The target was a DUF1659 domain-containing protein from Bacillaceae.

Target sequence: MAQEMLQASKMKLVFDYGVDEDNQPIHKTKTFNRIRLNAPADQLYQAATAIGSLSTQPLWNIERNDTYQIGE

Starting minibinder sequence: SIEELLKTARILSKAFINLFKDDGSEDVEQFATMAFEAAAAQGKKPKKVRIKKSGKAKEFLKETLKQFAEFAGEPEYGEDDYEVVFVDEDEG

Co-folded model of the target and the binder:
């Protein structure tokens, strides 16, 4: 029976820097590449919003990227 | 505000202390830079903040959050240049 094994977690904070002269959104990201495996979403959200409150630019999105190995 | 900075430091201590893997020191450095830049934008500028680096991200973050909370609680820093320096653990 195949299983999924979590191998890596990353958290990406996307900040809204407004629009450029062509009215295109400017988004800048801060990525944390070495998040502990199985970190609860509530913990990530609490941390990300607290970090975002430090920025003068609004936090636009919080993303989690997980990598699984599929095997037996 | 300074009160908001202190509240933020307490929240981060609870949310962040176990967030990074042991080899996540670069993530901690990025966080520290963001935190002290935010404090500086609100007029809290120490001349120099020394943060002991650790090979374990948890200890590095613990030291970072300690320095951030002490810095945020200090009333007299303002318009001076500031600097955050990451130093090796064995620097006495």
């Amino acid at each position: 029976m195949a299983q999924e094994m979590l191998q890596a977690s990353k958290m990406k904070l996307v900040f809204d820097y407004g629009v450029d002269e062509d009215n295109q959104p400017i988004h800048k990201t801060k990525t944390f590449n070495r998040i502990r495996l199985n970190a609860p979403a509530d913990q990530l959200y609490q941390a990300a919003t607290a970090i975002g409150s430090l920025s003068t630019q609004p936090l636009w999105n919080i993303e989690r990227n997980d990598t699984y190995q599929i095997g037996e | 505000s300074i009160e908001e900075l202190l509240k933020t430091a307490r929240i981060l201590s609870k949310a962040f202390i176990n967030l990074f893997k042991d080899d996540g020191s670069e993530d901690v450095e990025q966080f520290a830079t963001m935190a002290f830049e935010a404090a500086a934008a609100q007029g809290k500028k120490p001349k120099k903040v020394r943060i002991k680096k650790s090979g374990k991200a948890k200890e590095f973050l613990k030291e970072t959050l300690k320095q951030f909370a002490e810095f945020a609680g200090e009333p007299e820093y303002g318009e001076d240049d500031y600097e955050v320096v990451f130093v090796d653990e064995d620097e006495g």

Nothing here was measured in a lab; both the structures and the effects on binding were predicted by computation.

The first mutant, D22H, underperformed the starting design badly in silico. D22 sat in the loop between the binder's first two helices and formed a salt bridge with target R36. Histidine removed the negative charge, a plausible cause, but the complex became too uncertain to show what the new side chain did. The starting design remained the current lead.

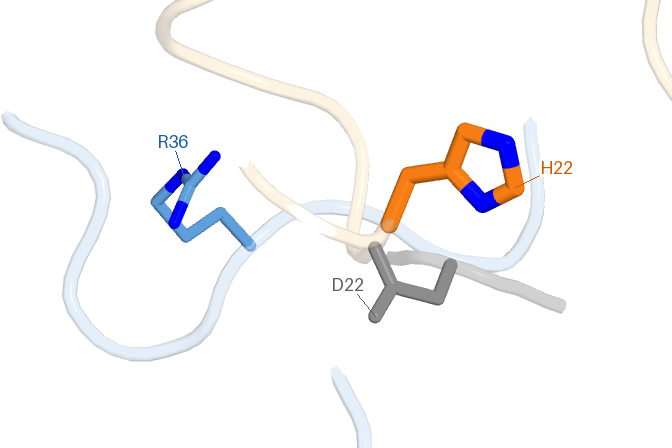
Binder mutation D22H beside target R36, with the old side chain in gray, the new one in orange and the target residue in blue. In every panel, a dashed line is a polar contact in that particular model; only those that persist from model to model count as bonds in the text.

T8Q, in helix 1, left predicted binding essentially unchanged. Threonine had rested against target A50, while the longer glutamine reached target S53 instead. One contact apparently substituted for the other, and the mutation was not kept.

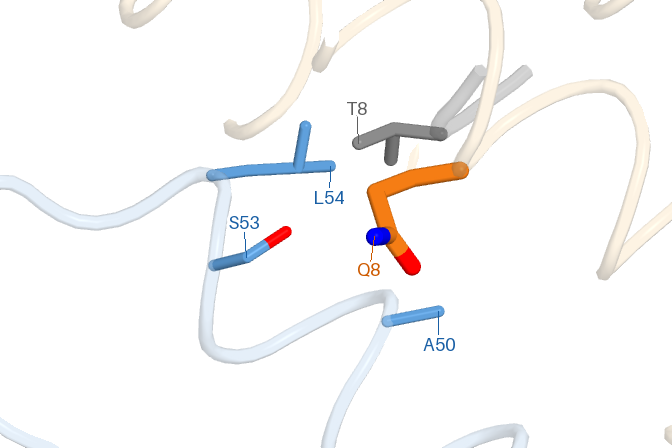
Binder mutation T8Q with target A50, S53 and L54.

With K21E and D27P together, the modelled interface deteriorated sharply. Loop residue K21 had made a backbone-to-backbone hydrogen bond with target R34, despite their like charges. D27, in helix 2, had hydrogen-bonded to the backbone of target N33 and R34, which a proline side chain cannot do. The mutant could not be placed reliably, and the effects of the two mutations could not be separated.

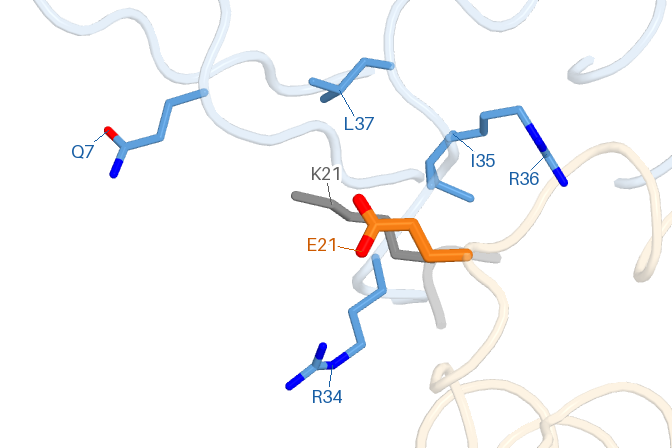
Binder mutation K21E with target R34, I35, R36 and L37.

Pairing N18W with A38M was predicted to impair binding severely. N18 in helix 1 had only grazed target R36 and Q43, while A38 in helix 2 had lain against target L54. Both replacements added bulk, so crowding was possible, but there was no trustworthy binding geometry in which to check either site.

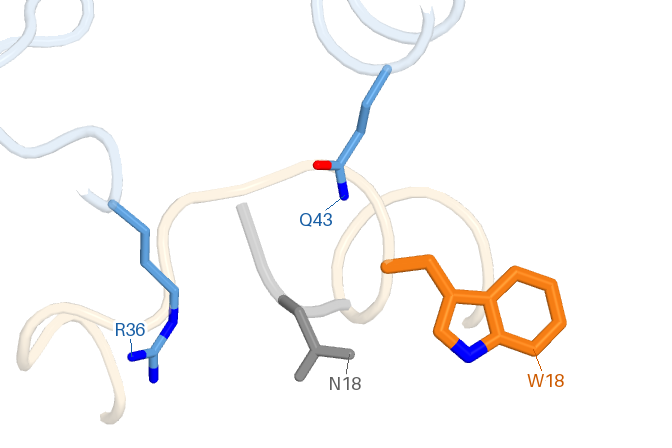
Binder mutation N18W, overlaid on the earlier design's pose, with target R36 and Q43.

The modelled interaction got weaker with K21H plus D27N. K21 had lain along target R34, I35 and R36, and D27 had bonded to the neighbouring target backbone. Asparagine resembles aspartate in shape but lacks its charge, so it may have held that backbone less well. The new contacts were unresolved, however, and the histidine could also have been responsible.

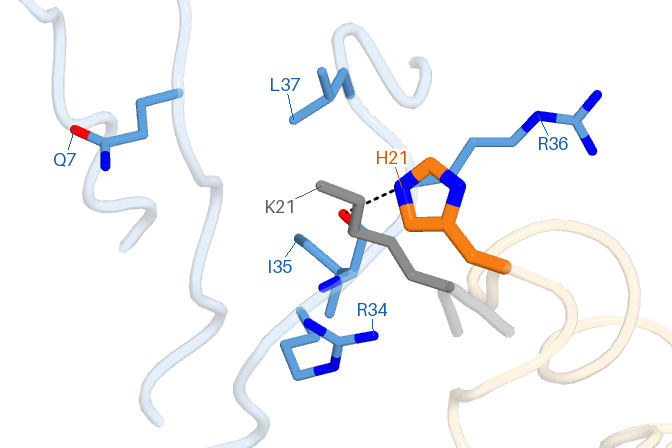
Binder mutation K21H with target R34, I35, R36 and L37.

D23I was expected to reduce affinity greatly. This loop aspartate had formed a salt bridge with target R34, and isoleucine offered the arginine neither a charge nor a side-chain hydrogen bond. Losing that pairing was the likely cause, although the mutant had no dependable position on the target.

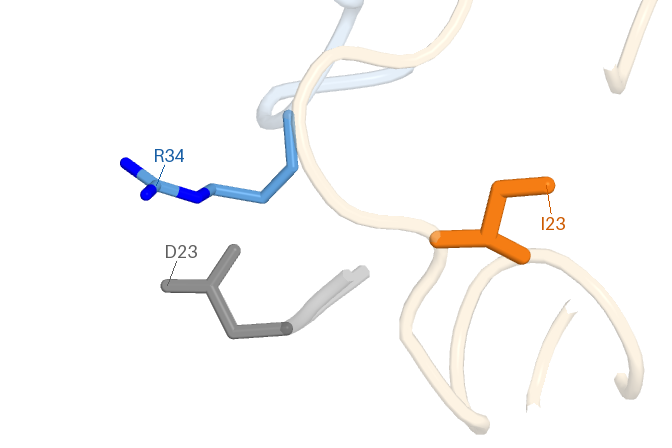
Binder mutation D23I, superimposed on the earlier design's pose, with target R34.

The double mutant I11A and M34L underperformed by a wide margin in silico. I11 in helix 1 had only brushed target Q46, whereas M34 in helix 2 had nestled among target F15, K30 and I51. A branched leucine might have fitted there less well than flexible methionine, but neither mutation was tried alone, and the resulting complex was too uncertain to interpret.

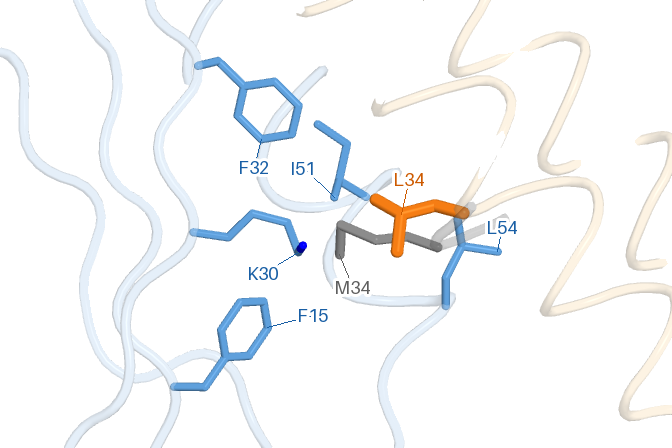
Binder mutation M34L with target F15, K30, F32, I51 and L54.

Combining L12D and Q30H made the modelled interaction much weaker. Binder L12 had covered target A50 and I51, and binder Q30 had touched target K30 and F32 while hydrogen-bonding to the backbone of T31. No clear binding mode emerged. A charge placed against a nonpolar patch, a disturbed hydrogen bond, or both could have explained the loss.

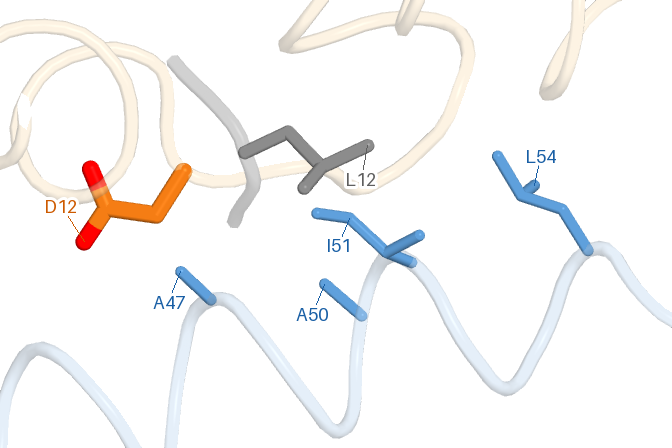
Binder mutation L12D with target A47, A50, I51 and L54.

D23Y was predicted to impair binding heavily. Tyrosine could not reproduce the loop's salt bridge to target R34, and the binder's placement again became unreliable. With an aliphatic and an aromatic replacement both faring poorly, the negative charge looked like the important feature.

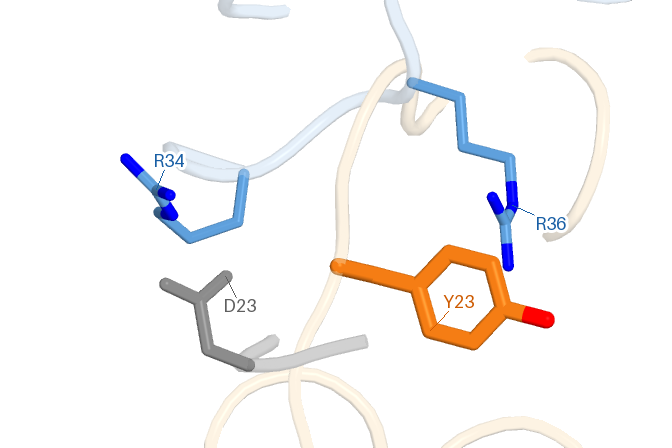
Binder mutation D23Y, overlaid on the earlier design's pose, with target R34 and R36.

L12I, in helix 1, far outperformed the starting design in silico and became the current lead. Isoleucine kept the contacts with target A50 and I51 and added L54, suggesting that branching nearer the backbone suited this nonpolar helix face. Elsewhere, binder F16 shifted from target I51 to F32, and binder M34 reached target L54. Binder T8 lost touch with target A50, and the salt bridge from D22 to target R36 disappeared.

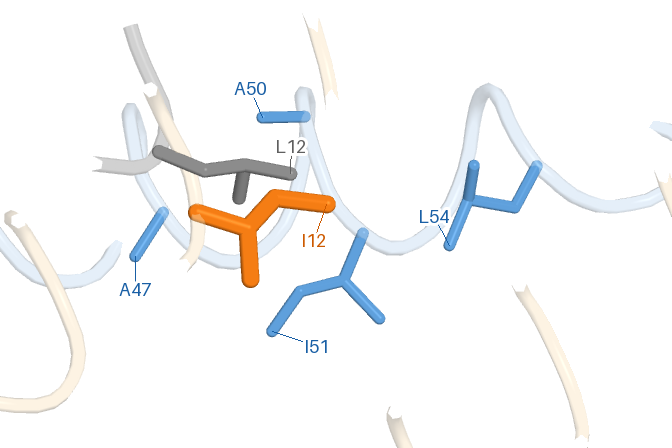
Binder mutation L12I with target A47, A50, I51 and L54.

Adding L19E to the current lead caused the modelled interface to deteriorate drastically. L19 in helix 1 had leaned on target Q43 and L44 while its backbone hydrogen-bonded to that of target R36. Burying a glutamate there was probably costly, though its actual contacts could not be established.

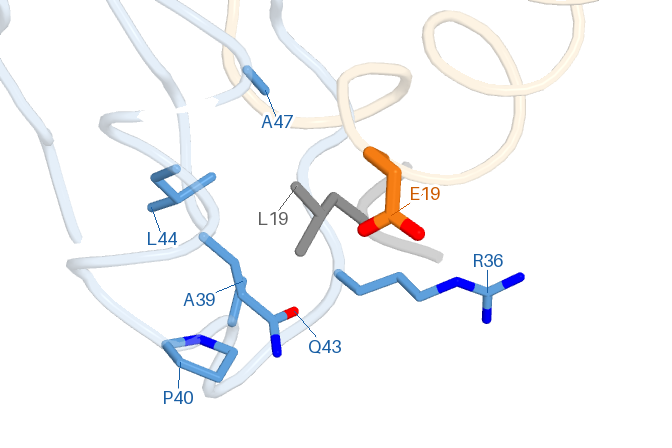
Binder mutation L19E, laid onto the earlier design's pose, with target R36, Q43, L44 and A47.

D22P made no appreciable difference to expected affinity and was not carried forward. In the current lead, D22 had no steady target contact to lose. Proline merely skimmed target R36, while binder D27 gained a packing contact with target R34. An acid at position 22 therefore seemed dispensable in this background, and the earlier D22H result may have reflected more than lost charge.

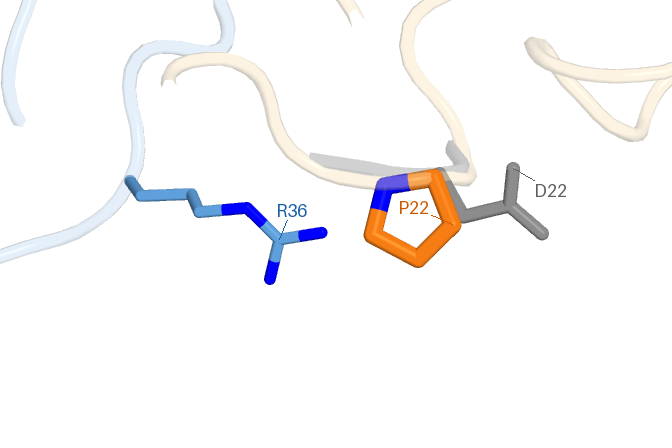
Binder mutation D22P with target R36.

The modelled interface improved with A35L, which joined L12I in the current lead. Alanine at this helix 2 position had scarcely reached target L54, whereas leucine settled against it. The larger nonpolar side chain presumably filled space that alanine had left open.

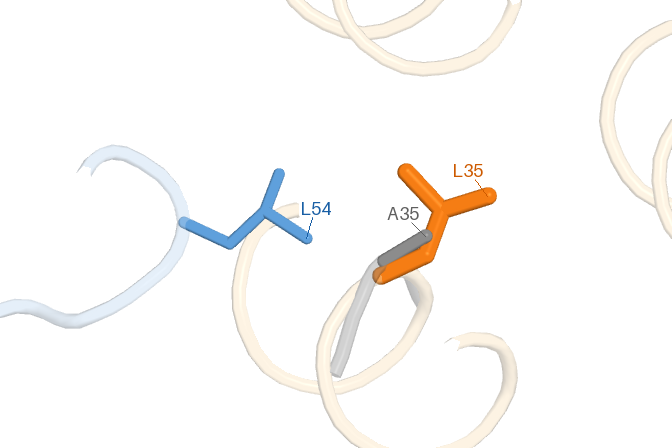
Binder mutation A35L with target L54.

A41Q performed on a par with the current lead in silico. Glutamine turned a marginal contact between helix 2 and target T56 into a fuller one, but that brought no evident benefit, so alanine stayed.

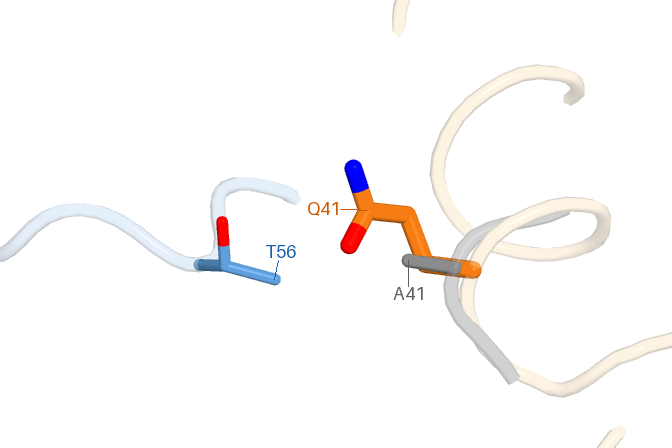
Binder mutation A41Q with target T56.

With F31Y in helix 2, the modelled interaction was about as strong as before. Either ring lay against target L54, so the added hydroxyl seemed tolerated. Binder T8 regained target A50 and binder N18 made a backbone hydrogen bond to target R36, while binder Q30 lost target K30. The current lead retained phenylalanine.

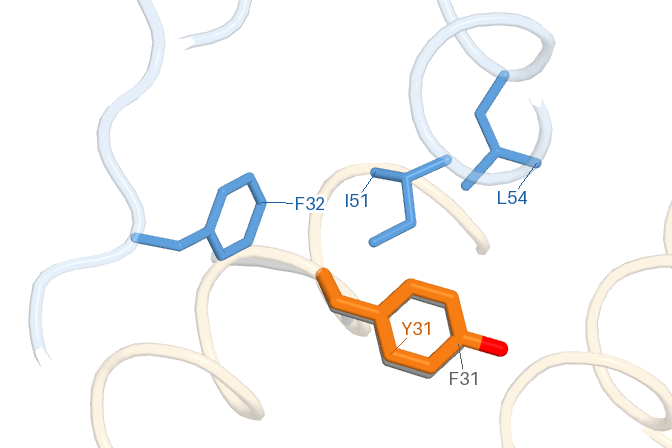
Binder mutation F31Y with target F32, I51 and L54.

K21I was expected to reduce affinity. Isoleucine preserved the loop's backbone hydrogen bond with target R34 and the packing along R34, I35 and R36, and it removed the positive charge near R34. Binder N18 and D27 even gained contacts with target R36 and R34, respectively. The contacts did not explain the decline, and lysine was kept.

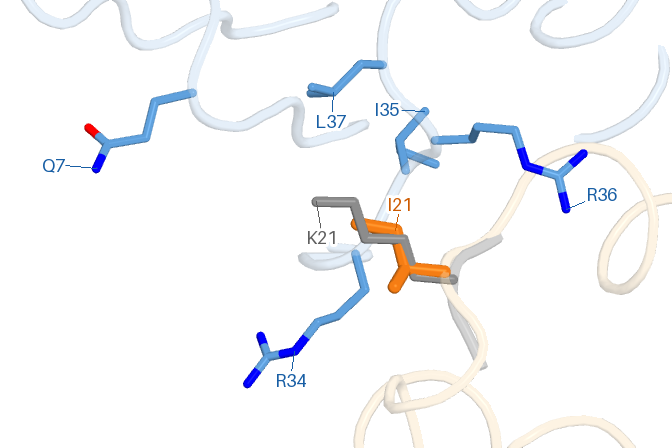
Binder mutation K21I with target R34, I35, R36 and L37.

D27L weakened the modelled interaction substantially. Leucine lay against target F32 and N33 but could not make aspartate's hydrogen bonds to the backbone of N33 and R34. Binder I17 and F20 also lost backbone hydrogen bonds to target R36, and new contacts from binder F16, N18 and L19 evidently did not compensate. This stretch of target backbone appeared to need a polar partner.

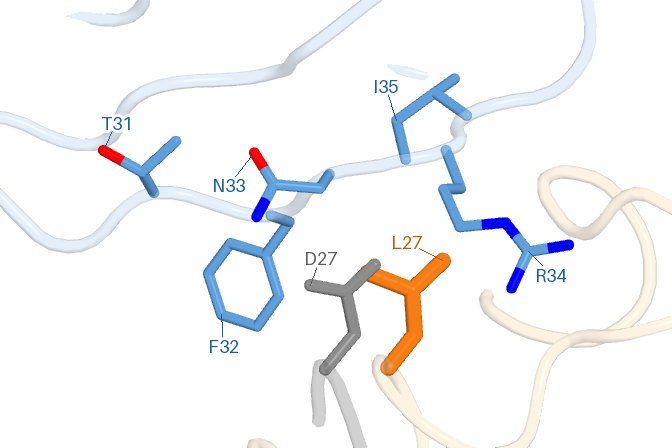
Binder mutation D27L with target F32, N33 and R34.

Together, N18K and G24A were predicted to improve binding, and both entered the current lead. In helix 1, K18 made a backbone hydrogen bond to target R36 and rested on Q43, where asparagine had only grazed R36. In the loop, A24 pressed against target R34, which glycine had hardly reached. Binder D22 recovered its salt bridge with target R36, and binder D27 added packing against target R34, though binder Q30 lost target K30. The region seemed more snugly seated, but neither mutation could be credited alone.

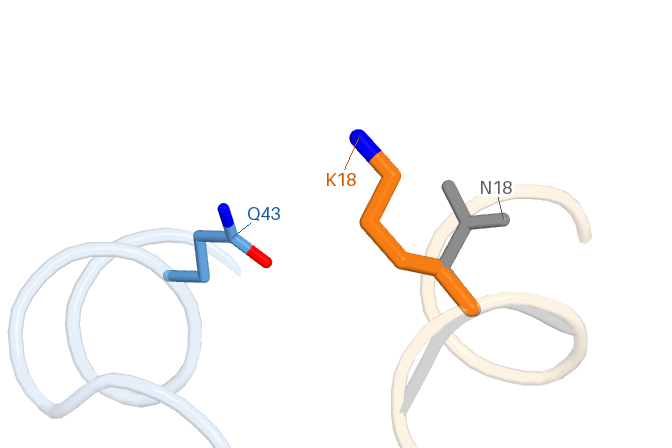
Binder mutation N18K with target Q43.

K21E and D27P, repeated on this updated background, underperformed the current lead in silico. E21 kept the backbone hydrogen bond with target R34 and formed a salt bridge to it, but lost target I35 and L37. P27 gave up the hydrogen bonds to target N33 and R34 and made only glancing contact. Binder L19 and F20 picked up contacts, while binder F16 lost target F32. Any benefit from the new charge pair was apparently outweighed, and both mutations were dropped.

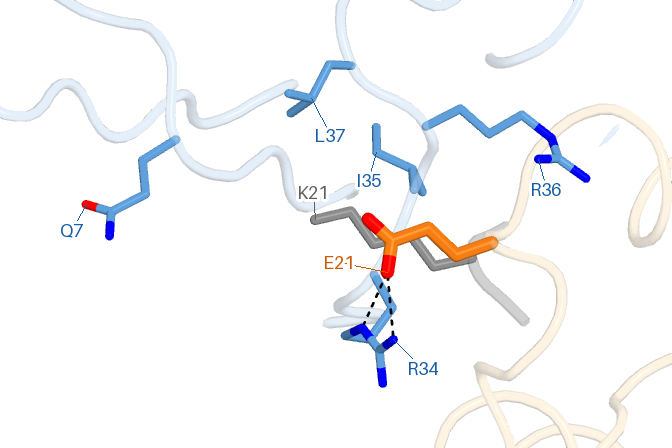
Binder mutation K21E with target R34, I35, R36 and L37.

The best design overall carried L12I, N18K, G24A and A35L. It greatly outperformed the starting design in silico, and its interface was predicted with confidence.

Final sequence: SIEELLKTARIISKAFIKLFKDDASEDVEQFATMLFEAAAAQGKKPKKVRIKKSGKAKEFLKETLKQFAEFAGEPEYGEDDYEVVFVDEDEG

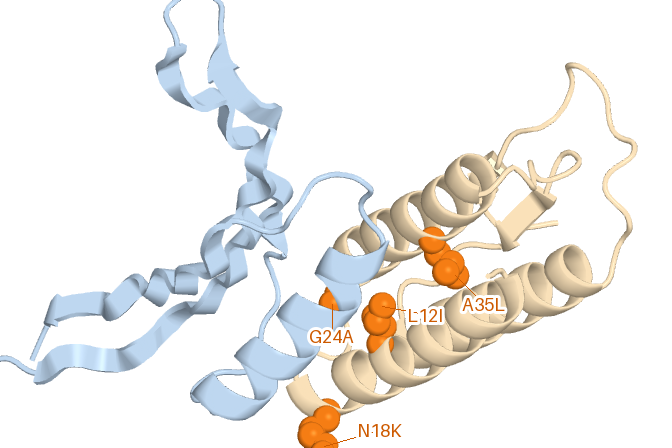
The whole final complex, with the target in pale blue, the binder in pale orange and the side chains that differ from the start as orange spheres.

The predictions favored nonpolar coverage of the target helix bearing A47, A50, I51 and L54. Binder I12, A15, F31, M34, L35 and A38 supplied it, with isoleucine preferred over leucine at 12 and leucine over alanine at 35. Binder F16 and F20 added aromatic contacts with target F32, and binder L19 sat against target Q43 and L44.

Along the target stretch from T31 to R36, they favored hydrogen bonds and specific charges. The clearest preferences were an aspartate at binder position 23 to pair with target R34 and another at 27 to bond to the target backbone. Binder Q30 and the backbone of binder residues 17 through 21 contributed further hydrogen bonds. K18 and A24 were favored as a pair, and lysine remained the best residue tried at 21 despite the nearby target arginine.

The changes to avoid, according to the predictions, were hydrophobic replacements for binder D23 or D27, glutamate at 19, isoleucine at 21 and, at least in the starting background, histidine at 22. L12D and D27P were also suspect, although each appeared only alongside another mutation. T8Q, D22P, F31Y and A41Q were tolerated without any gain, so an extra contact alone was a poor guide to predicted affinity.